# Fitting a nanobody to the charged helical face of OB0413

A helical surface rich in glutamate, lysine and arginine is awkward to bind. Water already solvates those charges well, so a binder has to replace that solvation or cover the hydrocarbon stems of the side chains while leaving their tips exposed. That was the problem posed by this site on OB0413, a putative metal-dependent hydrolase from Oceanobacillus iheyensis.

Target sequence: MDVRFPIGKLQVPEKVTIEDIHEWLKQIETYTNRLGETVNSLNDEELSKTYREGSWDIRQLVHHIADSQLNMYQRLKLALTDESPTVPAFDQEKWAIQPDTNLPVETSIKMLEGINERIVSLGYRLTEEQLDQSFVHQINGEISVASKVAKLAWHEEHHLAHIKIALSNNSGS

Starting nanobody (VHH): QLQLQESGPGLVKPSETLSLTCTVSGGSISSGSYYWGWIRQPPGKGLEWIGHIYYRGSTYYNPSLENRVTISVDTSKNQFSLKLSSVTAADTAVYYCAREGYDFPRGYSFDYRGQGTLVTVSS

This is the structural model for those sequences.
Amino acid sequence: MDVRFPIGKLQVPEKVTIEDIHEWLKQIETYTNRLGETVNSLNDEELSKTYREGSWDIRQLVHHIADSQLNMYQRLKLALTDESPTVPAFDQEKWAIQPDTNLPVETSIKMLEGINERIVSLGYRLTEEQLDQSFVHQINGEISVASKVAKLAWHEEHHLAHIKIALSNNSGS
Amino acid sequence: QLQLQESGPGLVKPSETLSLTCTVSGGSISSGSYYWGWIRQPPGKGLEWIGHIYYRGSTYYNPSLENRVTISVDTSKNQFSLKLSSVTAADTAVYYCAREGYDFPRGYSFDYRGQGTLVTVSS
């Protein structure tokens, strides 16, 4: 198993159906509670564990999940409200070392509660035509609404898997 | 310890509505990690998934039944329910309520279910 991609890389079907969207939304709908059950009782020593040498620790991973869901949620709404708007990249390495990432993980769990509920509500109301609407990422090019919903679900599960690996390991030294 | 218990009439006349309630004890239906679902087993056949509900009210149903199915939740009573309209003899089955949880790579699966209740559709 490649610990950098414990659930594999994101794979989006060439033709995304409403049924695909609904399956991803089911993952998103329960995610915040599943993440909270995994991390809310962890002490500082446990939160400092890493899934491989040099990786982010669990505290950083939880805050990164929230930052990423927030950014991707905004891009999703931009794709639905504008005609292929350009969005900036964000530097996740620099975000992960800002002082607010020292806060308790509960702060990001609270963020995710609201963000994921909004994503699920919006997602269940998407039409087939809306799946093809898009935004333009400054680096990655054109990204569809359909692809973004897949990424929203995959990214959360990807990093929950990292957290679980870190919990099963000794601290990275 | 989490327990799920089905209740409702065991006999329903054709064309009427089958109505069942699942009472959850030893845990909260308001747990945001799970779906709450109904499955059934007709005599001599395999299990058939009917649908599920999230405690905040979102539902997903088996497409073959969706025009006849309503699943609802009452968090104040720690219960969820099934209504299946316009029943026929083909709807005779043992009905189970169940909790549905997510785990990679398996996906969603049932980790607790009730003992089941036989519902017979007969005039």

All structures and outcomes here were computed, not measured. Residues are numbered sequentially along each chain, without an antibody numbering scheme.

In the starting model, the nanobody's Tyr35, Tyr54, Ser58 and Tyr108 gathered around target Lys26, Glu29 and Thr30. Binder Ser33 hydrogen-bonded to target Glu37, binder Arg56 paired with target Glu117, and CDR3 also presented Tyr102 and Phe104.

## CDR3 against the helices

Scoring the first step, Tyr102Asp, suggested far poorer binding. Binder Tyr102 had rested against target Gln27, Arg34 and Glu157, and with aspartate there the complex could not be modelled reliably. Plausibly, the mutation removed a broad packing surface while putting a negative charge near target Glu157. The starting design remained the current lead.

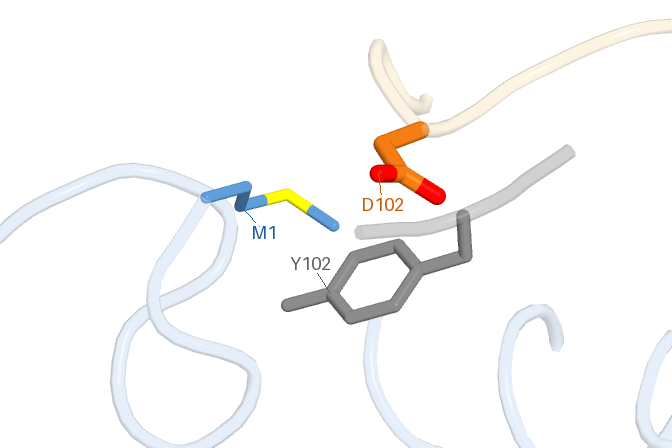
Tyr102Asp, with the old binder laid onto the new pose, showing the old side chain in gray, the new one in orange and target Met1 in blue. Here and below, any dashes link polar atoms that lie close in one sampled model; only those that persist from model to model count as bonds in the text.

Asp103Ser + Arg106Ser, compared with the current lead, was predicted to roughly preserve affinity. Binder Asp103 had only grazed target Lys164, and neither Arg106 nor the new serines held a lasting contact. Elsewhere, binder Tyr108 gained packing on target Thr30, while Tyr35 lost its hydrogen bond to the target Lys26 backbone and Arg56 lost its salt bridge. These shifts may have been minor or offsetting, and the pair was not kept.

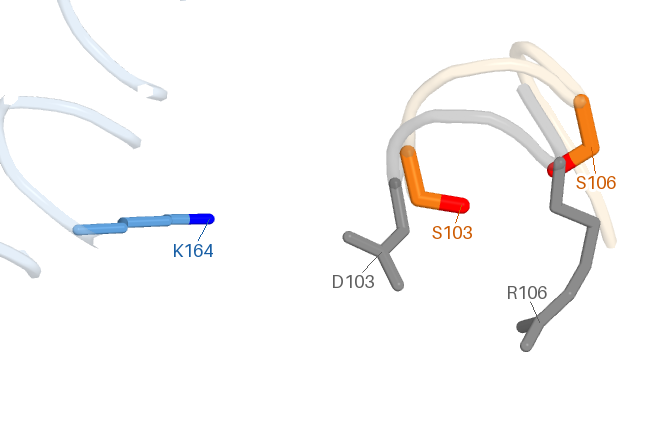
Asp103Ser + Arg106Ser, shown with target Lys164.

Our calculations indicated that Asp103Leu + Tyr108Trp favored complex formation, and this became the current lead. Binder Tyr108 had leaned on target Lys26 and hydrogen-bonded to its backbone and to Thr30. Tryptophan gave up those bonds but spread across target Lys26, Gln27 and Thr30. That lysine also gained packing from binder His52 and a salt bridge from binder Glu100.

Because Leu103 made no stable contact, the larger ring is the more obvious explanation. Still, removing an aspartate near an acidic target might also have helped, and this step did not separate the two.

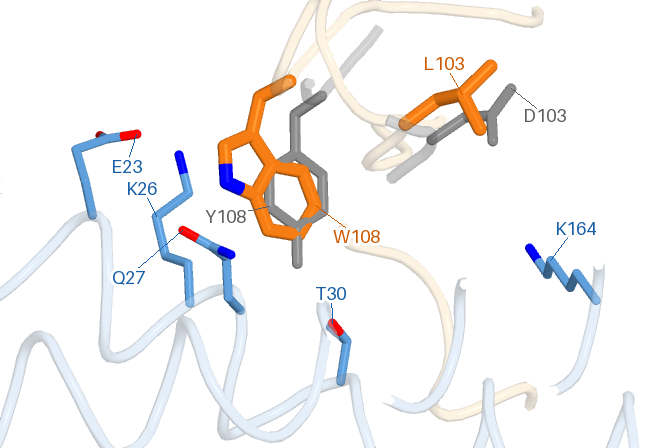
Asp103Leu + Tyr108Trp, shown with target Glu23, Lys26, Gln27, Thr30 and Lys164.

## CDR2 around target Glu29

In the Tyr54Met + Ser58Lys variant, predicted recognition of the target was far poorer. Binder Tyr54 had covered target Glu29 and hydrogen-bonded to its backbone and to target Asn33, while binder Ser58 bonded to the same glutamate. Methionine has no hydroxyl to offer, and lysine may have been too long despite its complementary charge. The discarded variant had no dependable pose against which to check either idea.

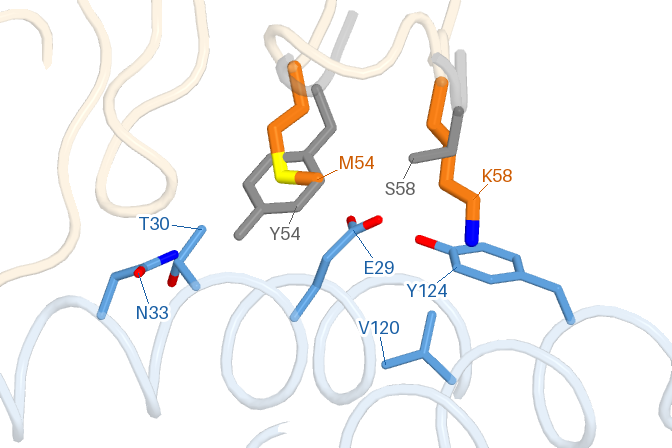
Tyr54Met + Ser58Lys, shown with target Glu29, Thr30, Asn33, Val120 and Tyr124.

The thing to know about Tyr54Gln + Ser58Leu + Trp108Tyr is that it greatly weakened the modelled interaction. It replaced the same two partners of target Glu29 and also shrank the ring lying over target Lys26, Gln27 and Thr30. Again no trustworthy arrangement emerged, and the current lead stood. Disturbing two neighboring patches was probably too much, though no single mutation can be blamed.

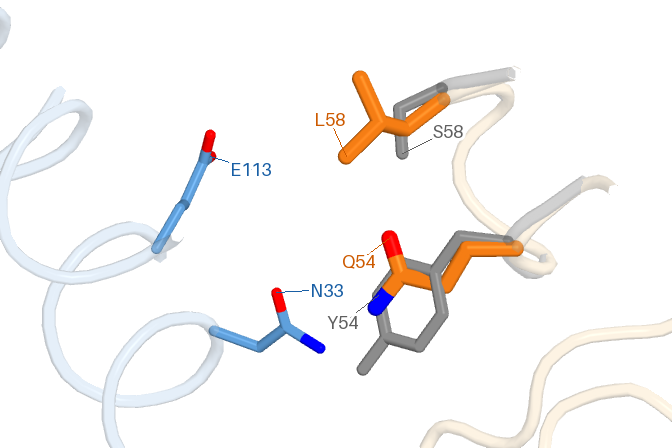
Tyr54Gln + Ser58Leu, with the old binder laid onto the new pose and target Asn33 and Glu113 drawn.

## Target Ile7 and the Lys26 patch

Leu103Ser + Phe104Trp + Arg106Lys likely favored complex formation slightly, according to the predictions, and all three mutations were carried forward. Binder Trp104 sat on Ile7 in a target loop, as phenylalanine had, while positions 103 and 106 had no steady partner before or after. The contacts did not explain this small gain.

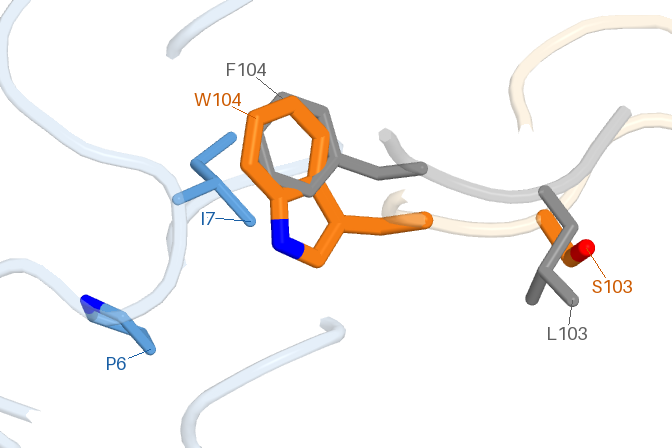
Leu103Ser + Phe104Trp, shown with target Pro6 and Ile7.

Scoring His52Gln + Trp108Tyr suggested poorer binding, so the pair was dropped. Binder His52 had packed against target Lys26, which glutamine hardly reached. Tyr108 kept the packing on target Lys26 and Gln27 and recovered its hydrogen bonds to the Lys26 backbone and Thr30. Binder Thr59 gained a backbone hydrogen bond to target Tyr124, while binder Tyr102 lost a hydrogen bond to target Gln27. The added bonds apparently could not replace the fit of the histidine and tryptophan rings around the lysine.

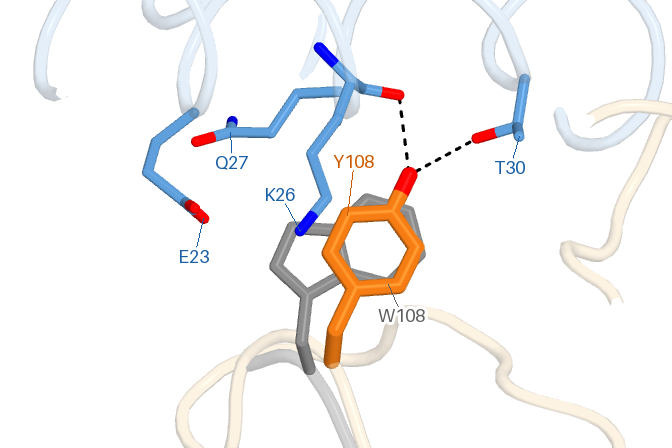
Trp108Tyr, shown with target Glu23, Lys26, Gln27 and Thr30.

Ser31Thr + Trp104Phe + Lys106Arg was predicted to leave affinity about level with the current lead, and was not adopted. Binder Thr31 turned a marginal contact with target Glu37 into a hydrogen bond, Phe104 still lay on target Ile7, and Arg106 found no regular partner. A hydrogen bond at the rim often just replaces one to water, which may be why no benefit appeared.

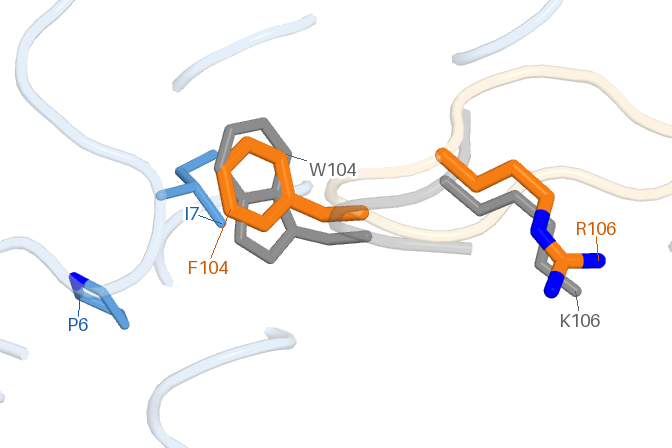
Trp104Phe + Lys106Arg, shown with target Pro6 and Ile7.

Our calculations indicated that Trp104Phe alone was roughly neutral toward complex formation, and the current lead kept its tryptophan. Either ring covered target Ile7, suggesting that the smaller one sufficed. Binder Tyr35 lost its bond to the target Lys26 backbone and binder Tyr102 its packing on target Arg34, without evident cost.

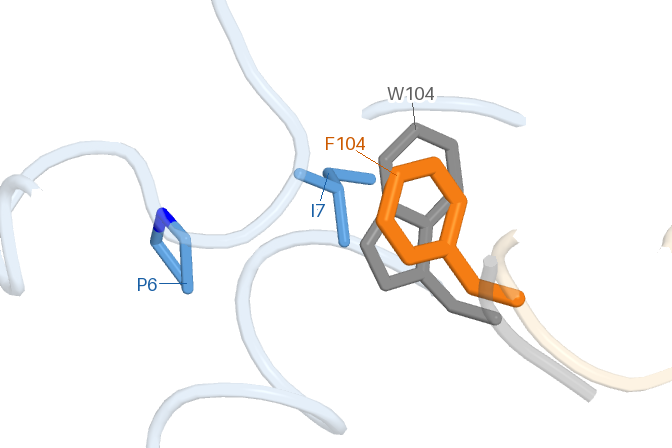
Trp104Phe, shown with target Pro6 and Ile7.

In the Lys106Arg variant, modelled recognition of the target was essentially unchanged, and lysine stayed. Both side chains are positive and neither engaged the target consistently, so there was presumably little to choose between them.

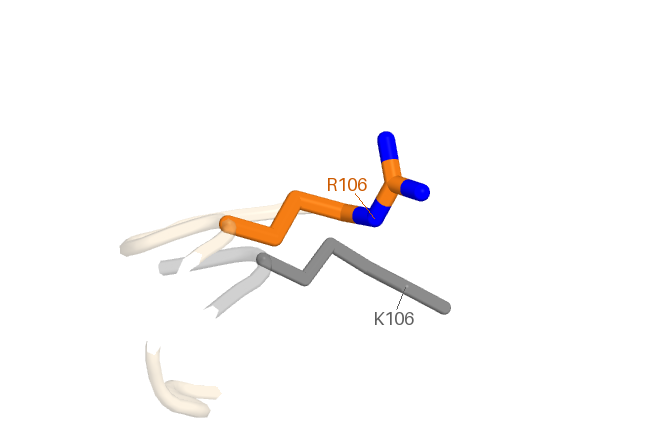
Lys106Arg, with no target residue close enough to be drawn.

## The base of CDR1 and the Lys26 helix

For Gly37Ser + Trp104Phe, the thing to know is that it strengthened the predicted interaction and became the current lead. Since Trp104Phe alone had been neutral in the same background, the gain pointed to Gly37Ser. Yet binder position 37 had no persistent target contact as either residue, and Phe104 simply stayed on target Ile7. The new contact was a hydrogen bond from binder Tyr60 to target His22. Serine is less flexible than glycine and may have steadied the structure beneath the binding loops, but that is an inference.

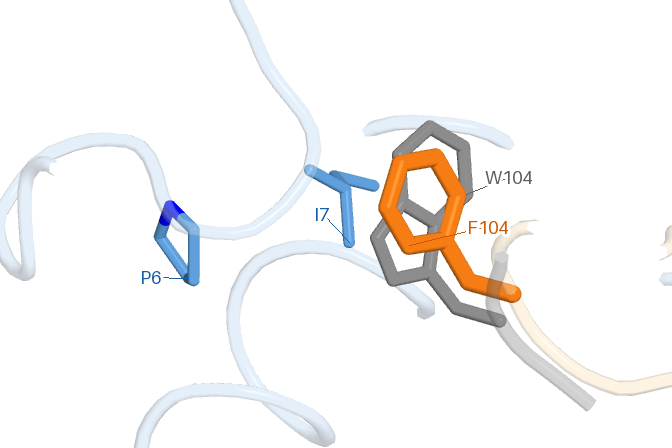
Trp104Phe, drawn with target Pro6 and Ile7.

Ser31Thr + Lys106Arg + Trp108Tyr likely disfavored complex formation, going by the calculations, and was set aside. Binder Thr31 only brushed target Glu37, as serine had, and position 106 remained unengaged. Where Trp108 had spanned target Lys26, Gln27 and Thr30, tyrosine lay on Glu23 and Lys26 and bonded to the Glu23 backbone. Binder Tyr60 left target His22 for Lys26, and binder Glu100 lost its salt bridge. The other two mutations had been tolerated earlier, making the loss of tryptophan the probable cause.

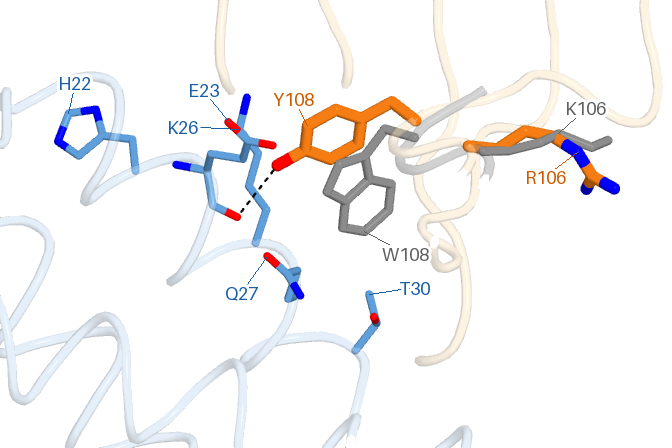
Lys106Arg + Trp108Tyr, shown with target His22, Glu23, Lys26, Gln27 and Thr30.

## CDR2 and its neighboring loops

Scoring His52Ile + Tyr54His + Phe104Trp suggested poorer binding, leaving the current lead in place. Binder Ile52 scarcely reached target Lys26, and His54 still covered target Glu29 but lacked tyrosine's hydrogen bond to its backbone. Binder Tyr35 also lost its packing on that glutamate and its bond to the lysine's backbone.

There were gains at the edges, as binder Trp104 spread over target Met1, Pro6 and Ile7, and binder Thr59 made a backbone hydrogen bond to target Tyr124. Binder Tyr60 traded its bond to target His22 for packing on Lys26 and Tyr124. These contacts seemingly did not compensate for a looser center.

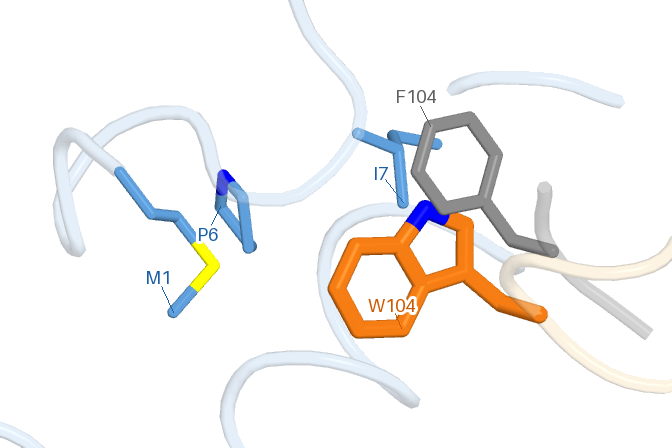
Phe104Trp, shown with target Met1, Pro6 and Ile7.

Gly32Asn + Ser58Arg + Tyr102Ser, compared with the current lead, was predicted to reduce affinity sharply and was not kept. Beforehand, binder Gly32 had lightly touched target Glu29, Thr30 and Asn33, and Ser58 by then only skimmed that glutamate. Binder Tyr102 had hydrogen-bonded to target Gln27 and rested on it, Arg34 and Glu157. The variant could not be placed with confidence. Losing that ring would fit the Tyr102Asp result, although crowding at binder positions 32 or 58 could also have contributed.

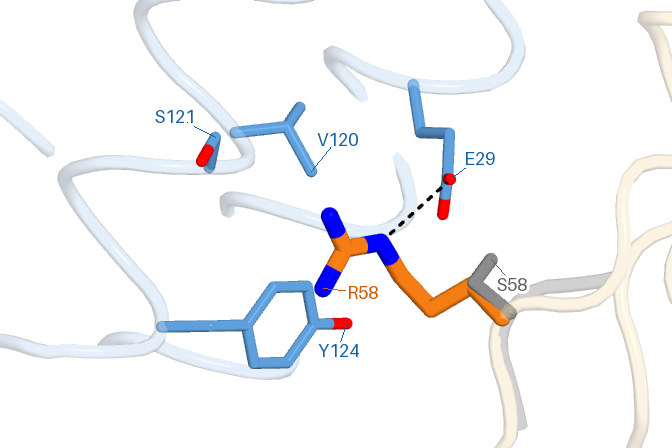
Ser58Arg, shown with target Glu29, Val120, Ser121 and Tyr124.

## The whole interface

The best design came from the Gly37Ser + Trp104Phe step. Its net changes were Gly37Ser + Asp103Ser + Arg106Lys + Tyr108Trp, and it was predicted to bind far better than the start, with a confidently modelled interface.

Final nanobody: QLQLQESGPGLVKPSETLSLTCTVSGGSISSGSYYWSWIRQPPGKGLEWIGHIYYRGSTYYNPSLENRVTISVDTSKNQFSLKLSSVTAADTAVYYCAREGYSFPKGWSFDYRGQGTLVTVSS

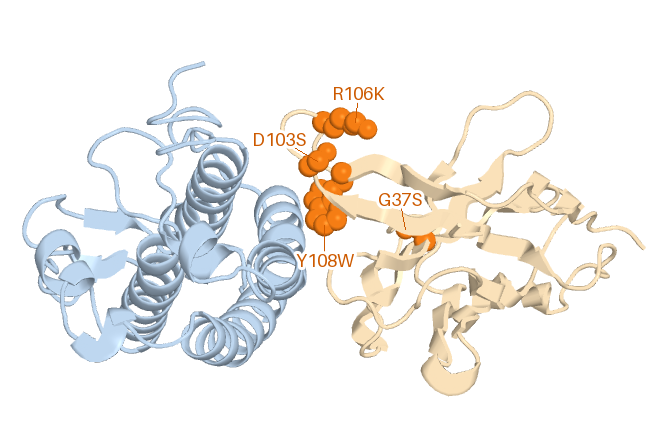
The final complex, with the target in pale blue, the binder in pale orange and the side chains that differ from the start as orange spheres.

The predictions favored aromatic rings laid across the target's long polar side chains, backed by well-placed polar partners. Target Lys26 was the hub, surrounded by binder Tyr35, His52 and Trp108 and paired with Glu100. Binder Tyr35 and Tyr54 held target Glu29, while Tyr102 spanned target Gln27, Arg34 and Glu157. Either phenylalanine or tryptophan at binder position 104 served for target Ile7. Away from direct contact, serine was preferred to glycine at binder position 37, and positions 103 and 106 accepted several side chains.

The predictions argued against small polar residues at binder position 102 and against returning 108 to tyrosine for the sake of its hydrogen bonds. Every variant that replaced binder His52 or Tyr54, or enlarged Ser58, also fared worse, although those mutations came only in combinations. Overall, the models favored keeping the rings seated around target Lys26 and Glu29 over adding contacts at the rim.